# Mutating an antibody Fv against ribosomal protein L7/L12

The target was ribosomal protein L7/L12 from Kitasatospora, or possibly one domain of it: MTTYLTLVCDDIPYDVFLLDVGPSPLEVAKRFRTMTSVGLWRAKQTVTGAPPVLLFAGIEEDAARRHAEDLRAAGASVTAEPWTPGRPA

The starting Fv, numbered sequentially along each chain, was: VH: QVQLQQSGPELVRPGVSVKISCKGSGYTFKKDYMHWVKQSHAKSLEWIGVFMTFEDKANYNQKFKGRATMTVDKSSSTAYMELARLTSEDSAIYYCARQVFSSSRGKKKMYWGQGTSVTVSS VL: DIVLTQSPASLAVSLGQRATISCRASESVEFQNKNFMNWFQQKPGQPPKLLISAASNRASGVPARFIGSGSGTDFSLNIHPVEEDDTAMYFCQQFFRQPLTFGGGTKLEIK

All structures and binding effects described here were predicted by computation, and none was measured in a laboratory.

(1) VL Leu100Tyr was predicted to bind far more weakly than the starting design, which remained the baseline. Leu100, in CDR-L3, had rested against Pro85 in a target loop, whereas the tyrosine mutant could not be placed reliably on the target. The space beside the proline probably suited a compact aliphatic group better than a long aromatic one.

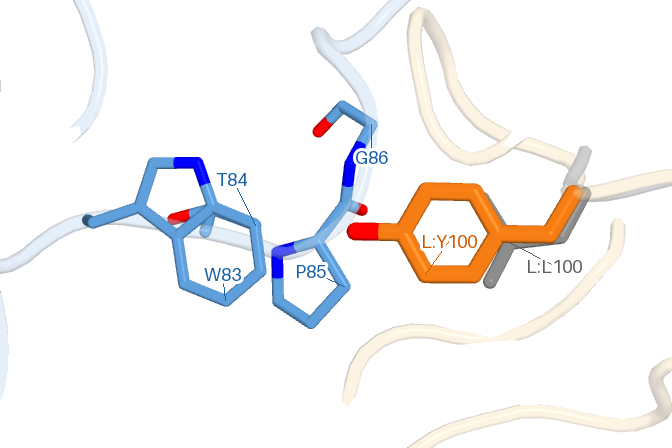
VL Leu100Tyr overlaid on the baseline pose near target Trp83 to Gly86, with the old side chain in gray, the new one in orange and target residues in blue. Throughout, dashed lines are the polar contacts of just the one model drawn; only those that persist from model to model count as bonds in the text.

(2) The calculation strongly disfavored VL Arg97Glu. This CDR-L3 arginine had only grazed target Gly86, Arg87 and Ala89, yet with glutamate no dependable binding geometry emerged. Such light contacts did not explain so large a loss, although the charge reversal may have disturbed the loop or its electrostatic surroundings.

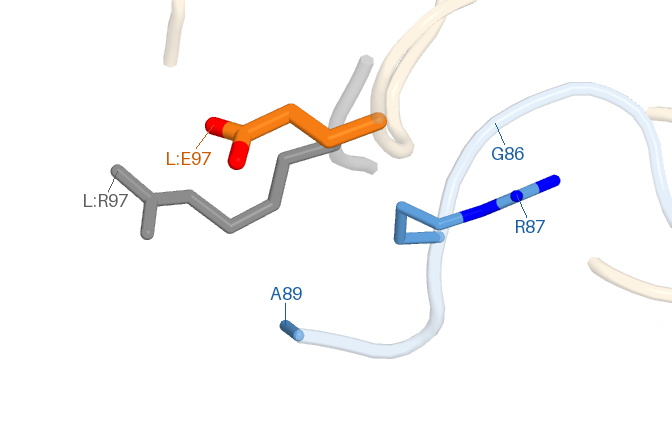
VL Arg97Glu beside target Gly86, Arg87 and Ala89.

(3) VL Gln32Asn was a much poorer predicted binder. From CDR-L1, the glutamine had hydrogen-bonded to the backbone of Leu55 and lain against Phe56, both in a target strand. The mutant's position on the target was uncertain. Asparagine carries the same amide on a chain one methylene shorter, so it may have been unable to reach the strand.

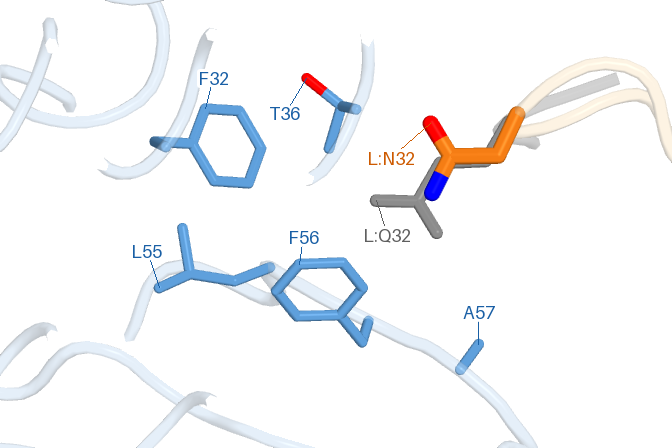
VL Gln32Asn overlaid on the baseline pose, with target residues including Leu55, Phe56 and Ala57.

(4) VH Asn59Glu was predicted to be tolerated but offered no clear gain, so it was not kept. In CDR-H2, glutamate leaned on target Thr84, which asparagine had scarcely reached. The pose shifted, bringing VL Phe31 against target Pro88 and giving VL Phe96 packing and a backbone hydrogen bond with target Ala89. Extra contacts alone did not ensure a better prediction.

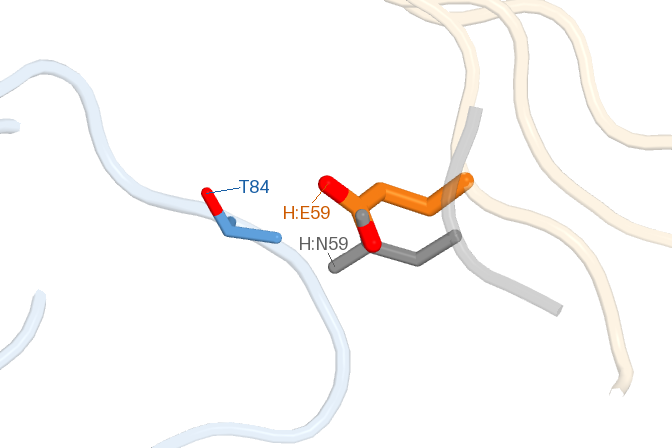
VH Asn59Glu next to target Thr84.

(5) With VL Arg97Lys, predicted binding was about the same, and the baseline stood. In a shifted pose, lysine still brushed target Gly86 and Arg87, though no longer Ala89. The contrast with glutamate suggested that charge mattered more at this position than the particular shape of arginine.

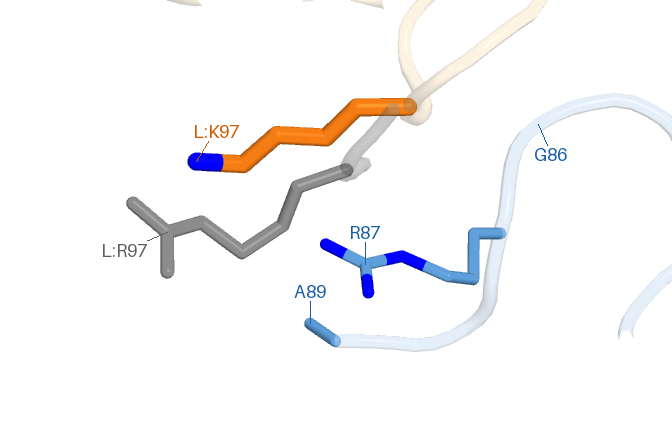
VL Arg97Lys beside target Gly86, Arg87 and Ala89.

(6) VH Glu55Phe was neutral in the calculation and was not adopted. The new CDR-H2 ring preserved the glutamate's contact with target Pro82 and also reached target Ile12. Meanwhile the pose moved, and VL Gln32 lost its packing against target Phe56. The added hydrophobic contact may have been worth little, or been offset by the rearrangement.

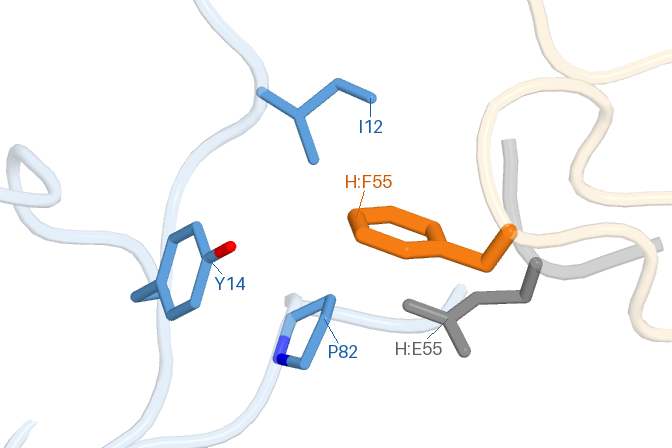
VH Glu55Phe with target Ile12, Tyr14 and Pro82.

(7) VH Ser103Tyr + VL Phe31His was predicted to be severely damaging. The serine, in CDR-H3, had touched target Cys9, and the phenylalanine, in CDR-L1, had covered the target strand from Leu54 to Ala57. No reliable complex was obtained for the mutant. Tyrosine may have crowded a small site, or the more polar histidine may have covered the strand poorly, but the two effects could not be separated.

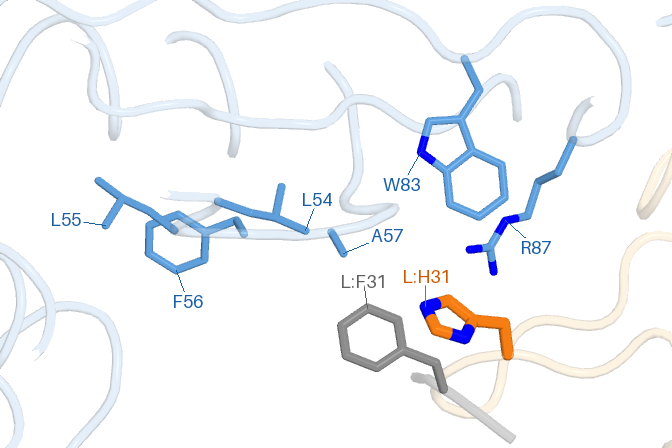
VL Phe31His with target Leu54 to Ala57, Trp83 and Arg87.

(8) VH Ser102Arg was predicted to bind more tightly and became the baseline. The CDR-H3 serine had made only glancing contact with target Cys9; arginine lightly touched both Cys9 and Asp11. Elsewhere, VL Gln32 ceased to pack against target Phe56. Direct contacts explained little, but a positive charge plausibly complemented the acidic target loop containing Asp10 and Asp11.

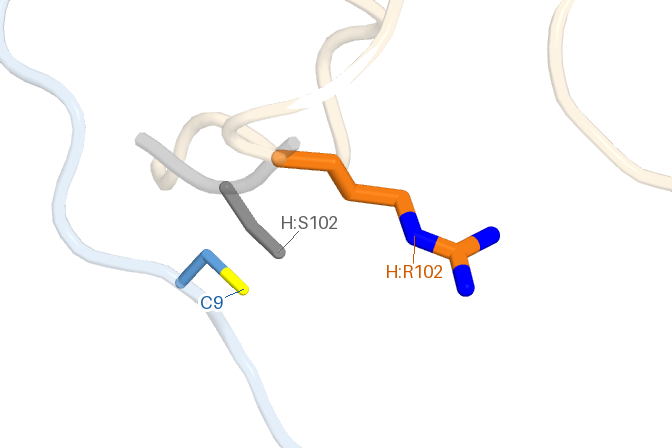
VH Ser102Arg near target Cys9.

(9) VL Lys34Asn + VL Phe96Leu was a poorer predicted binder than the new baseline. In CDR-L1, the lysine's hydrogen bond to the backbone of target Ala57 gave way to an asparagine that packed against target Tyr4 and bonded to its backbone. In CDR-L3, leucine kept the backbone hydrogen bond with target Arg87 and added packing there. Losing the link to the strand may have been costly, though neither mutation was tested alone.

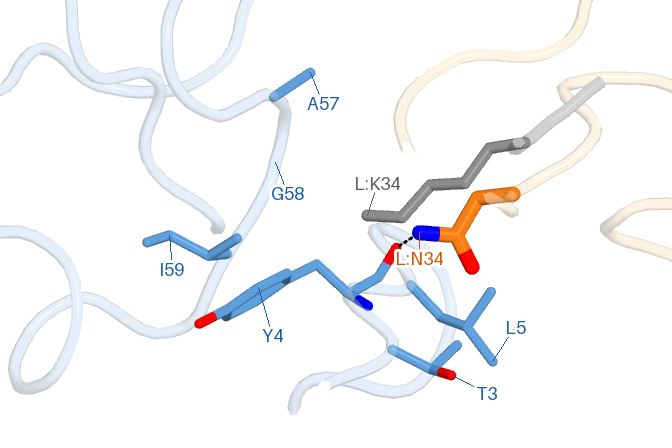
VL Lys34Asn with target Thr3 to Leu5 and Ala57 to Ile59.

(10) VH Tyr33Ile was disfavored by the calculation. Like the CDR-H1 tyrosine, isoleucine contacted target Ile12, Trp83 and Pro85, but it had no hydroxyl to bond to the Trp83 backbone. A new backbone hydrogen bond from VH Phe101 to target Asp11 and a salt bridge from VH Arg102 to target Asp10 did not make up the difference. The site appeared to reward packing and hydrogen bonding together.

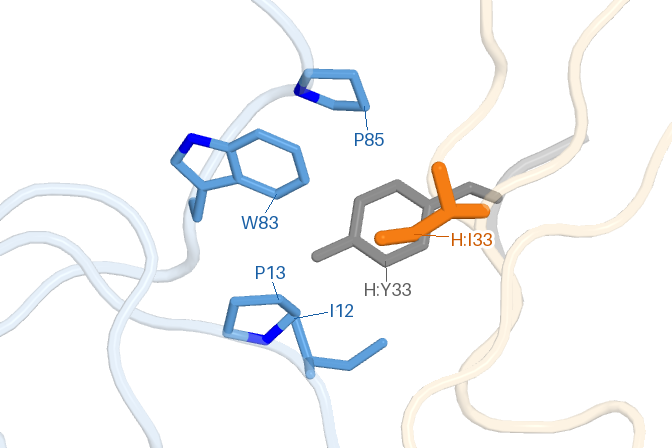
VH Tyr33Ile among target Ile12, Pro13, Trp83 and Pro85.

(11) The calculation favored VH Val100Leu, which was carried into the baseline. Neither side chain made persistent contact with the target, but the pose changed. VH Tyr33 reached target Pro13, VH Ser103 hydrogen-bonded to target Asp11, and VL Phe31 met target Pro88. In exchange, VH Gln99 left target Trp83, and VL Phe96 and Gln98 lost hydrogen bonds to target Arg87 and Gly86, respectively. The benefit was probably indirect, perhaps through the shape of CDR-H3.

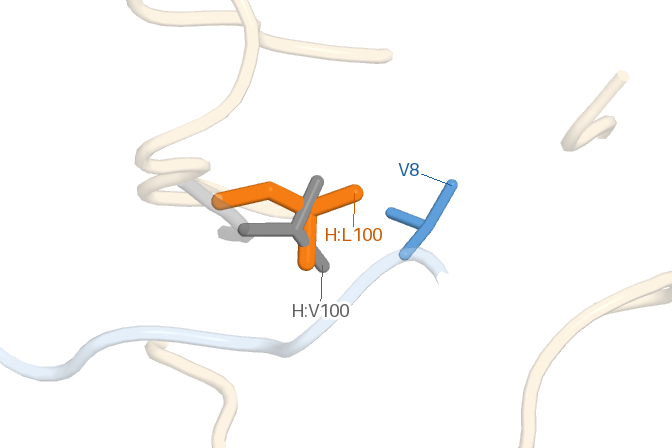
VH Val100Leu shown with target Val8.

(12) Predicted binding was far weaker for VL Phe31Arg. The phenylalanine had spanned target Leu54 to Ala57 as well as Pro88, and with arginine the Fv found no well-defined position. A flexible, charged side chain was probably a poor substitute for a flat ring on this nonpolar patch. That reading also fitted the earlier double mutant carrying histidine here.

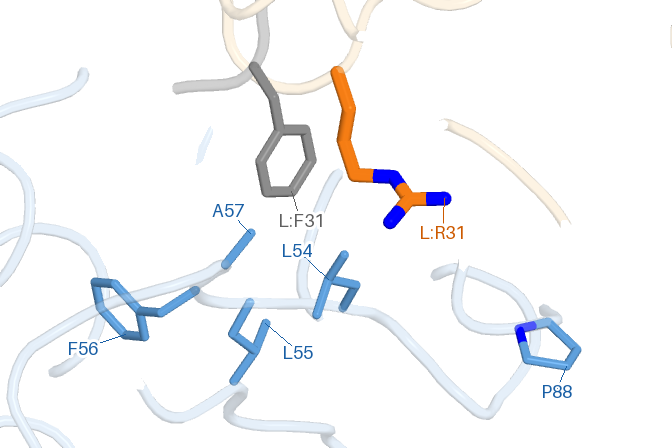
VL Phe31Arg with target Leu54 to Ala57 and Pro88.

(13) VL Phe95Val was predicted to be highly damaging. Valine preserved this CDR-L3 residue's backbone hydrogen bond with target Gly86 but lost its packing against target Trp83. The backbone bond between VL Phe96 and target Ala89 also disappeared, and new contacts of VH Leu100 with target Asp10 and VL Gln98 with target Gly86 did not compensate. Valine seemed too short to replace an aromatic ring against the tryptophan.

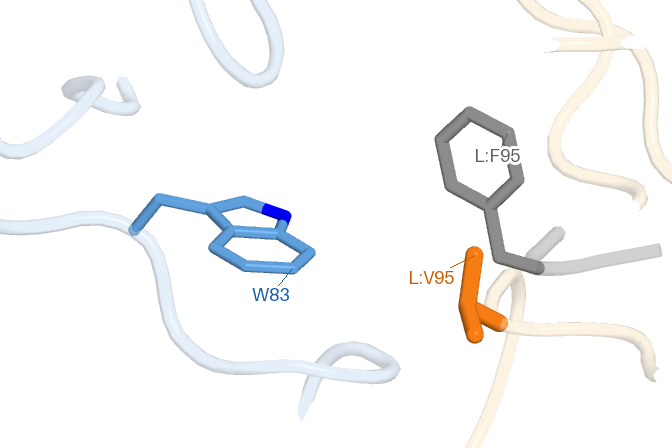
VL Phe95Val beside target Trp83.

(14) VL Phe36Val gave a much poorer predicted binder. Both residues contacted target Pro88 from CDR-L1, so the differences lay nearby. VL Phe31 left target Phe56, and VL Phe96 lost its packing and backbone bond with target Ala89, although VH Gln99 regained target Trp83. The large ring may have braced the neighboring VL loops in a way that valine could not.

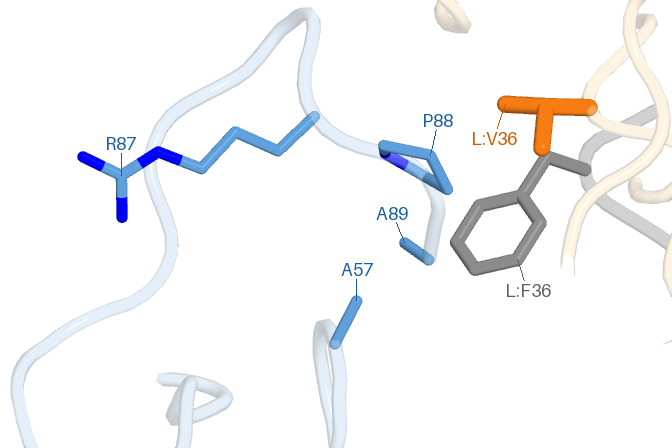
VL Phe36Val with target Ala57, Arg87, Pro88 and Ala89.

(15) VH Gly106Leu + VL Phe36Tyr was predicted to be advantageous, and both mutations entered the baseline. Where the CDR-H3 glycine had made no lasting contact, leucine nestled against target Asp11, Pro13, Ile59 and Glu60. Tyrosine kept an aromatic ring on target Pro88. VH Ser103 traded its hydrogen bond to target Asp11 for a backbone bond with Cys9, and VL Phe31 lost target Phe56. The leucine's new packing was a plausible source of the gain, but neither mutation's share was isolated.

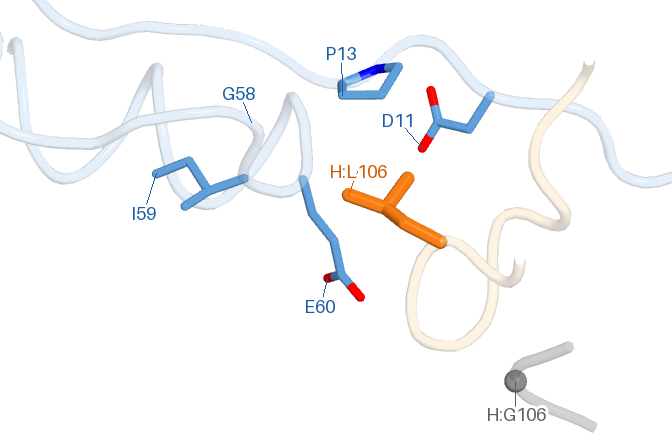
VH Gly106Leu, with the previous binder overlaid on the new pose, near target Asp11, Pro13 and Gly58 to Glu60.

(16) VL Gln98Ile was heavily disfavored by the calculation. The CDR-L3 glutamine had hydrogen-bonded to the backbone of target Pro85, whereas isoleucine merely skimmed Pro85 and Gly86. The backbone bond between VL Phe96 and target Ala89 was lost too. This stretch of target backbone apparently needed a polar partner, which a branched hydrocarbon could not provide.

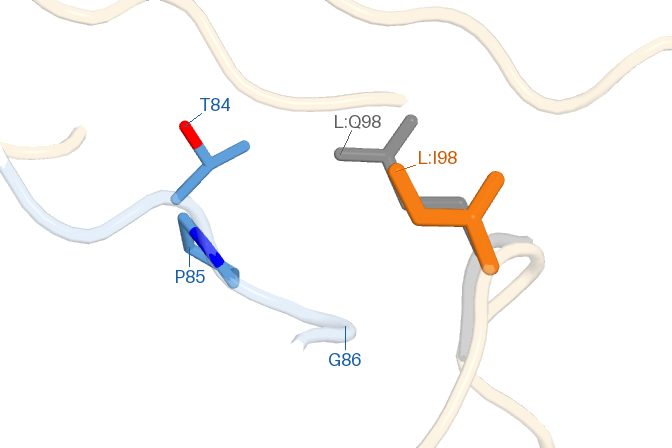
VL Gln98Ile beside target Thr84, Pro85 and Gly86.

(17) VL Gln32Asn, now made on the current baseline, was again predicted to bind far more weakly. The glutamine still bonded to the backbone of target Leu55, and the mutant once more lacked a trustworthy placement. Because the baseline glutamine no longer packed against target Phe56, the repeat pointed to the reach of the hydrogen bond as the likelier requirement.

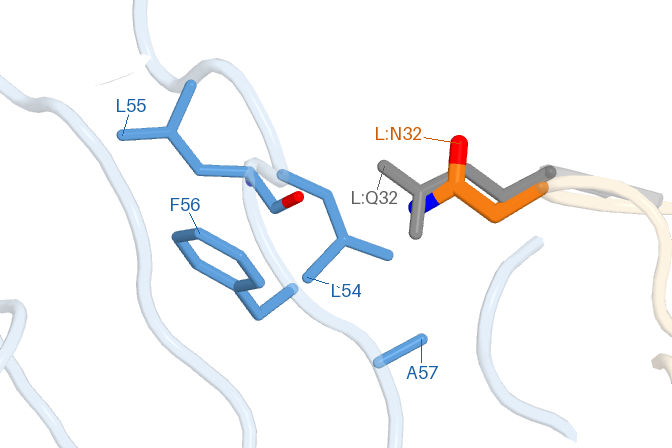
VL Gln32Asn overlaid on the baseline pose beside target Leu54 to Ala57.

(18) VH Val50Tyr was a far poorer predicted binder and was not kept. Both side chains touched target Pro85 from CDR-H2. VH Tyr33 lost target Pro13, while VH Gln99 gained contact with target Trp83 and VL Gln98 with target Gly86. These modest changes did not account for the size of the loss, though the bulky ring may have crowded the site around the proline.

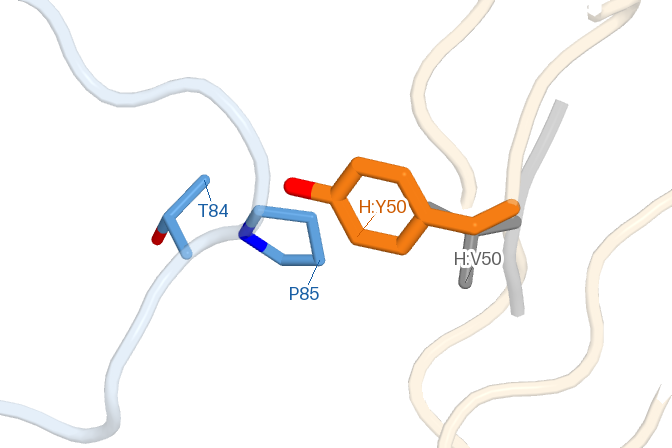
VH Val50Tyr next to target Thr84 and Pro85.

The best design overall was mutant 15, which carried VH Val100Leu + VH Ser102Arg + VH Gly106Leu + VL Phe36Tyr. It was a far better predicted binder than the starting Fv, and its interface was modelled with confidence.

Its sequence was: VH: QVQLQQSGPELVRPGVSVKISCKGSGYTFKKDYMHWVKQSHAKSLEWIGVFMTFEDKANYNQKFKGRATMTVDKSSSTAYMELARLTSEDSAIYYCARQLFRSSRLKKKMYWGQGTSVTVSS VL: DIVLTQSPASLAVSLGQRATISCRASESVEFQNKNYMNWFQQKPGQPPKLLISAASNRASGVPARFIGSGSGTDFSLNIHPVEEDDTAMYFCQQFFRQPLTFGGGTKLEIK

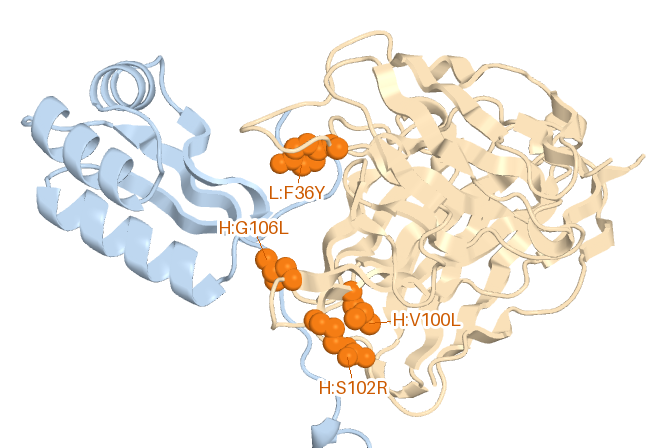
The whole final complex, with the target in pale blue, the binder in pale orange and the side chains that differ from the start as orange spheres.

Taken together, the predictions favored a binder that fitted closely around the target loop from Trp83 to Ala89. Aromatic residues at VH 33 and VL 95 met target Trp83, with the hydroxyl of VH Tyr33 also bonding to its backbone. Compact aliphatic residues at VH 50 and VL 100 suited target Pro85, and phenylalanine or tyrosine at VL 36 suited target Pro88. Along the target strand beginning at Leu54, the preference was for a nonpolar ring at VL 31. Glutamines at VL 32 and VL 98 supplied hydrogen bonds to the target backbone, and VL 97 accepted either arginine or lysine.

Every predicted gain involved CDR-H3: leucine at VH 100, apparently acting indirectly; arginine at VH 102, near target Asp10 and Asp11; and leucine at VH 106, against target Pro13 and Ile59, tested only together with VL Tyr36. VH 55 and VH 59 tolerated the mutations tried without benefit. The calculations argued against replacing the aromatic residues with smaller aliphatic ones, putting tyrosine at VH 50 or VL 100, placing a charge at VL 31, reversing the charge at VL 97, and shortening or removing the amide side chains that reached the target backbone.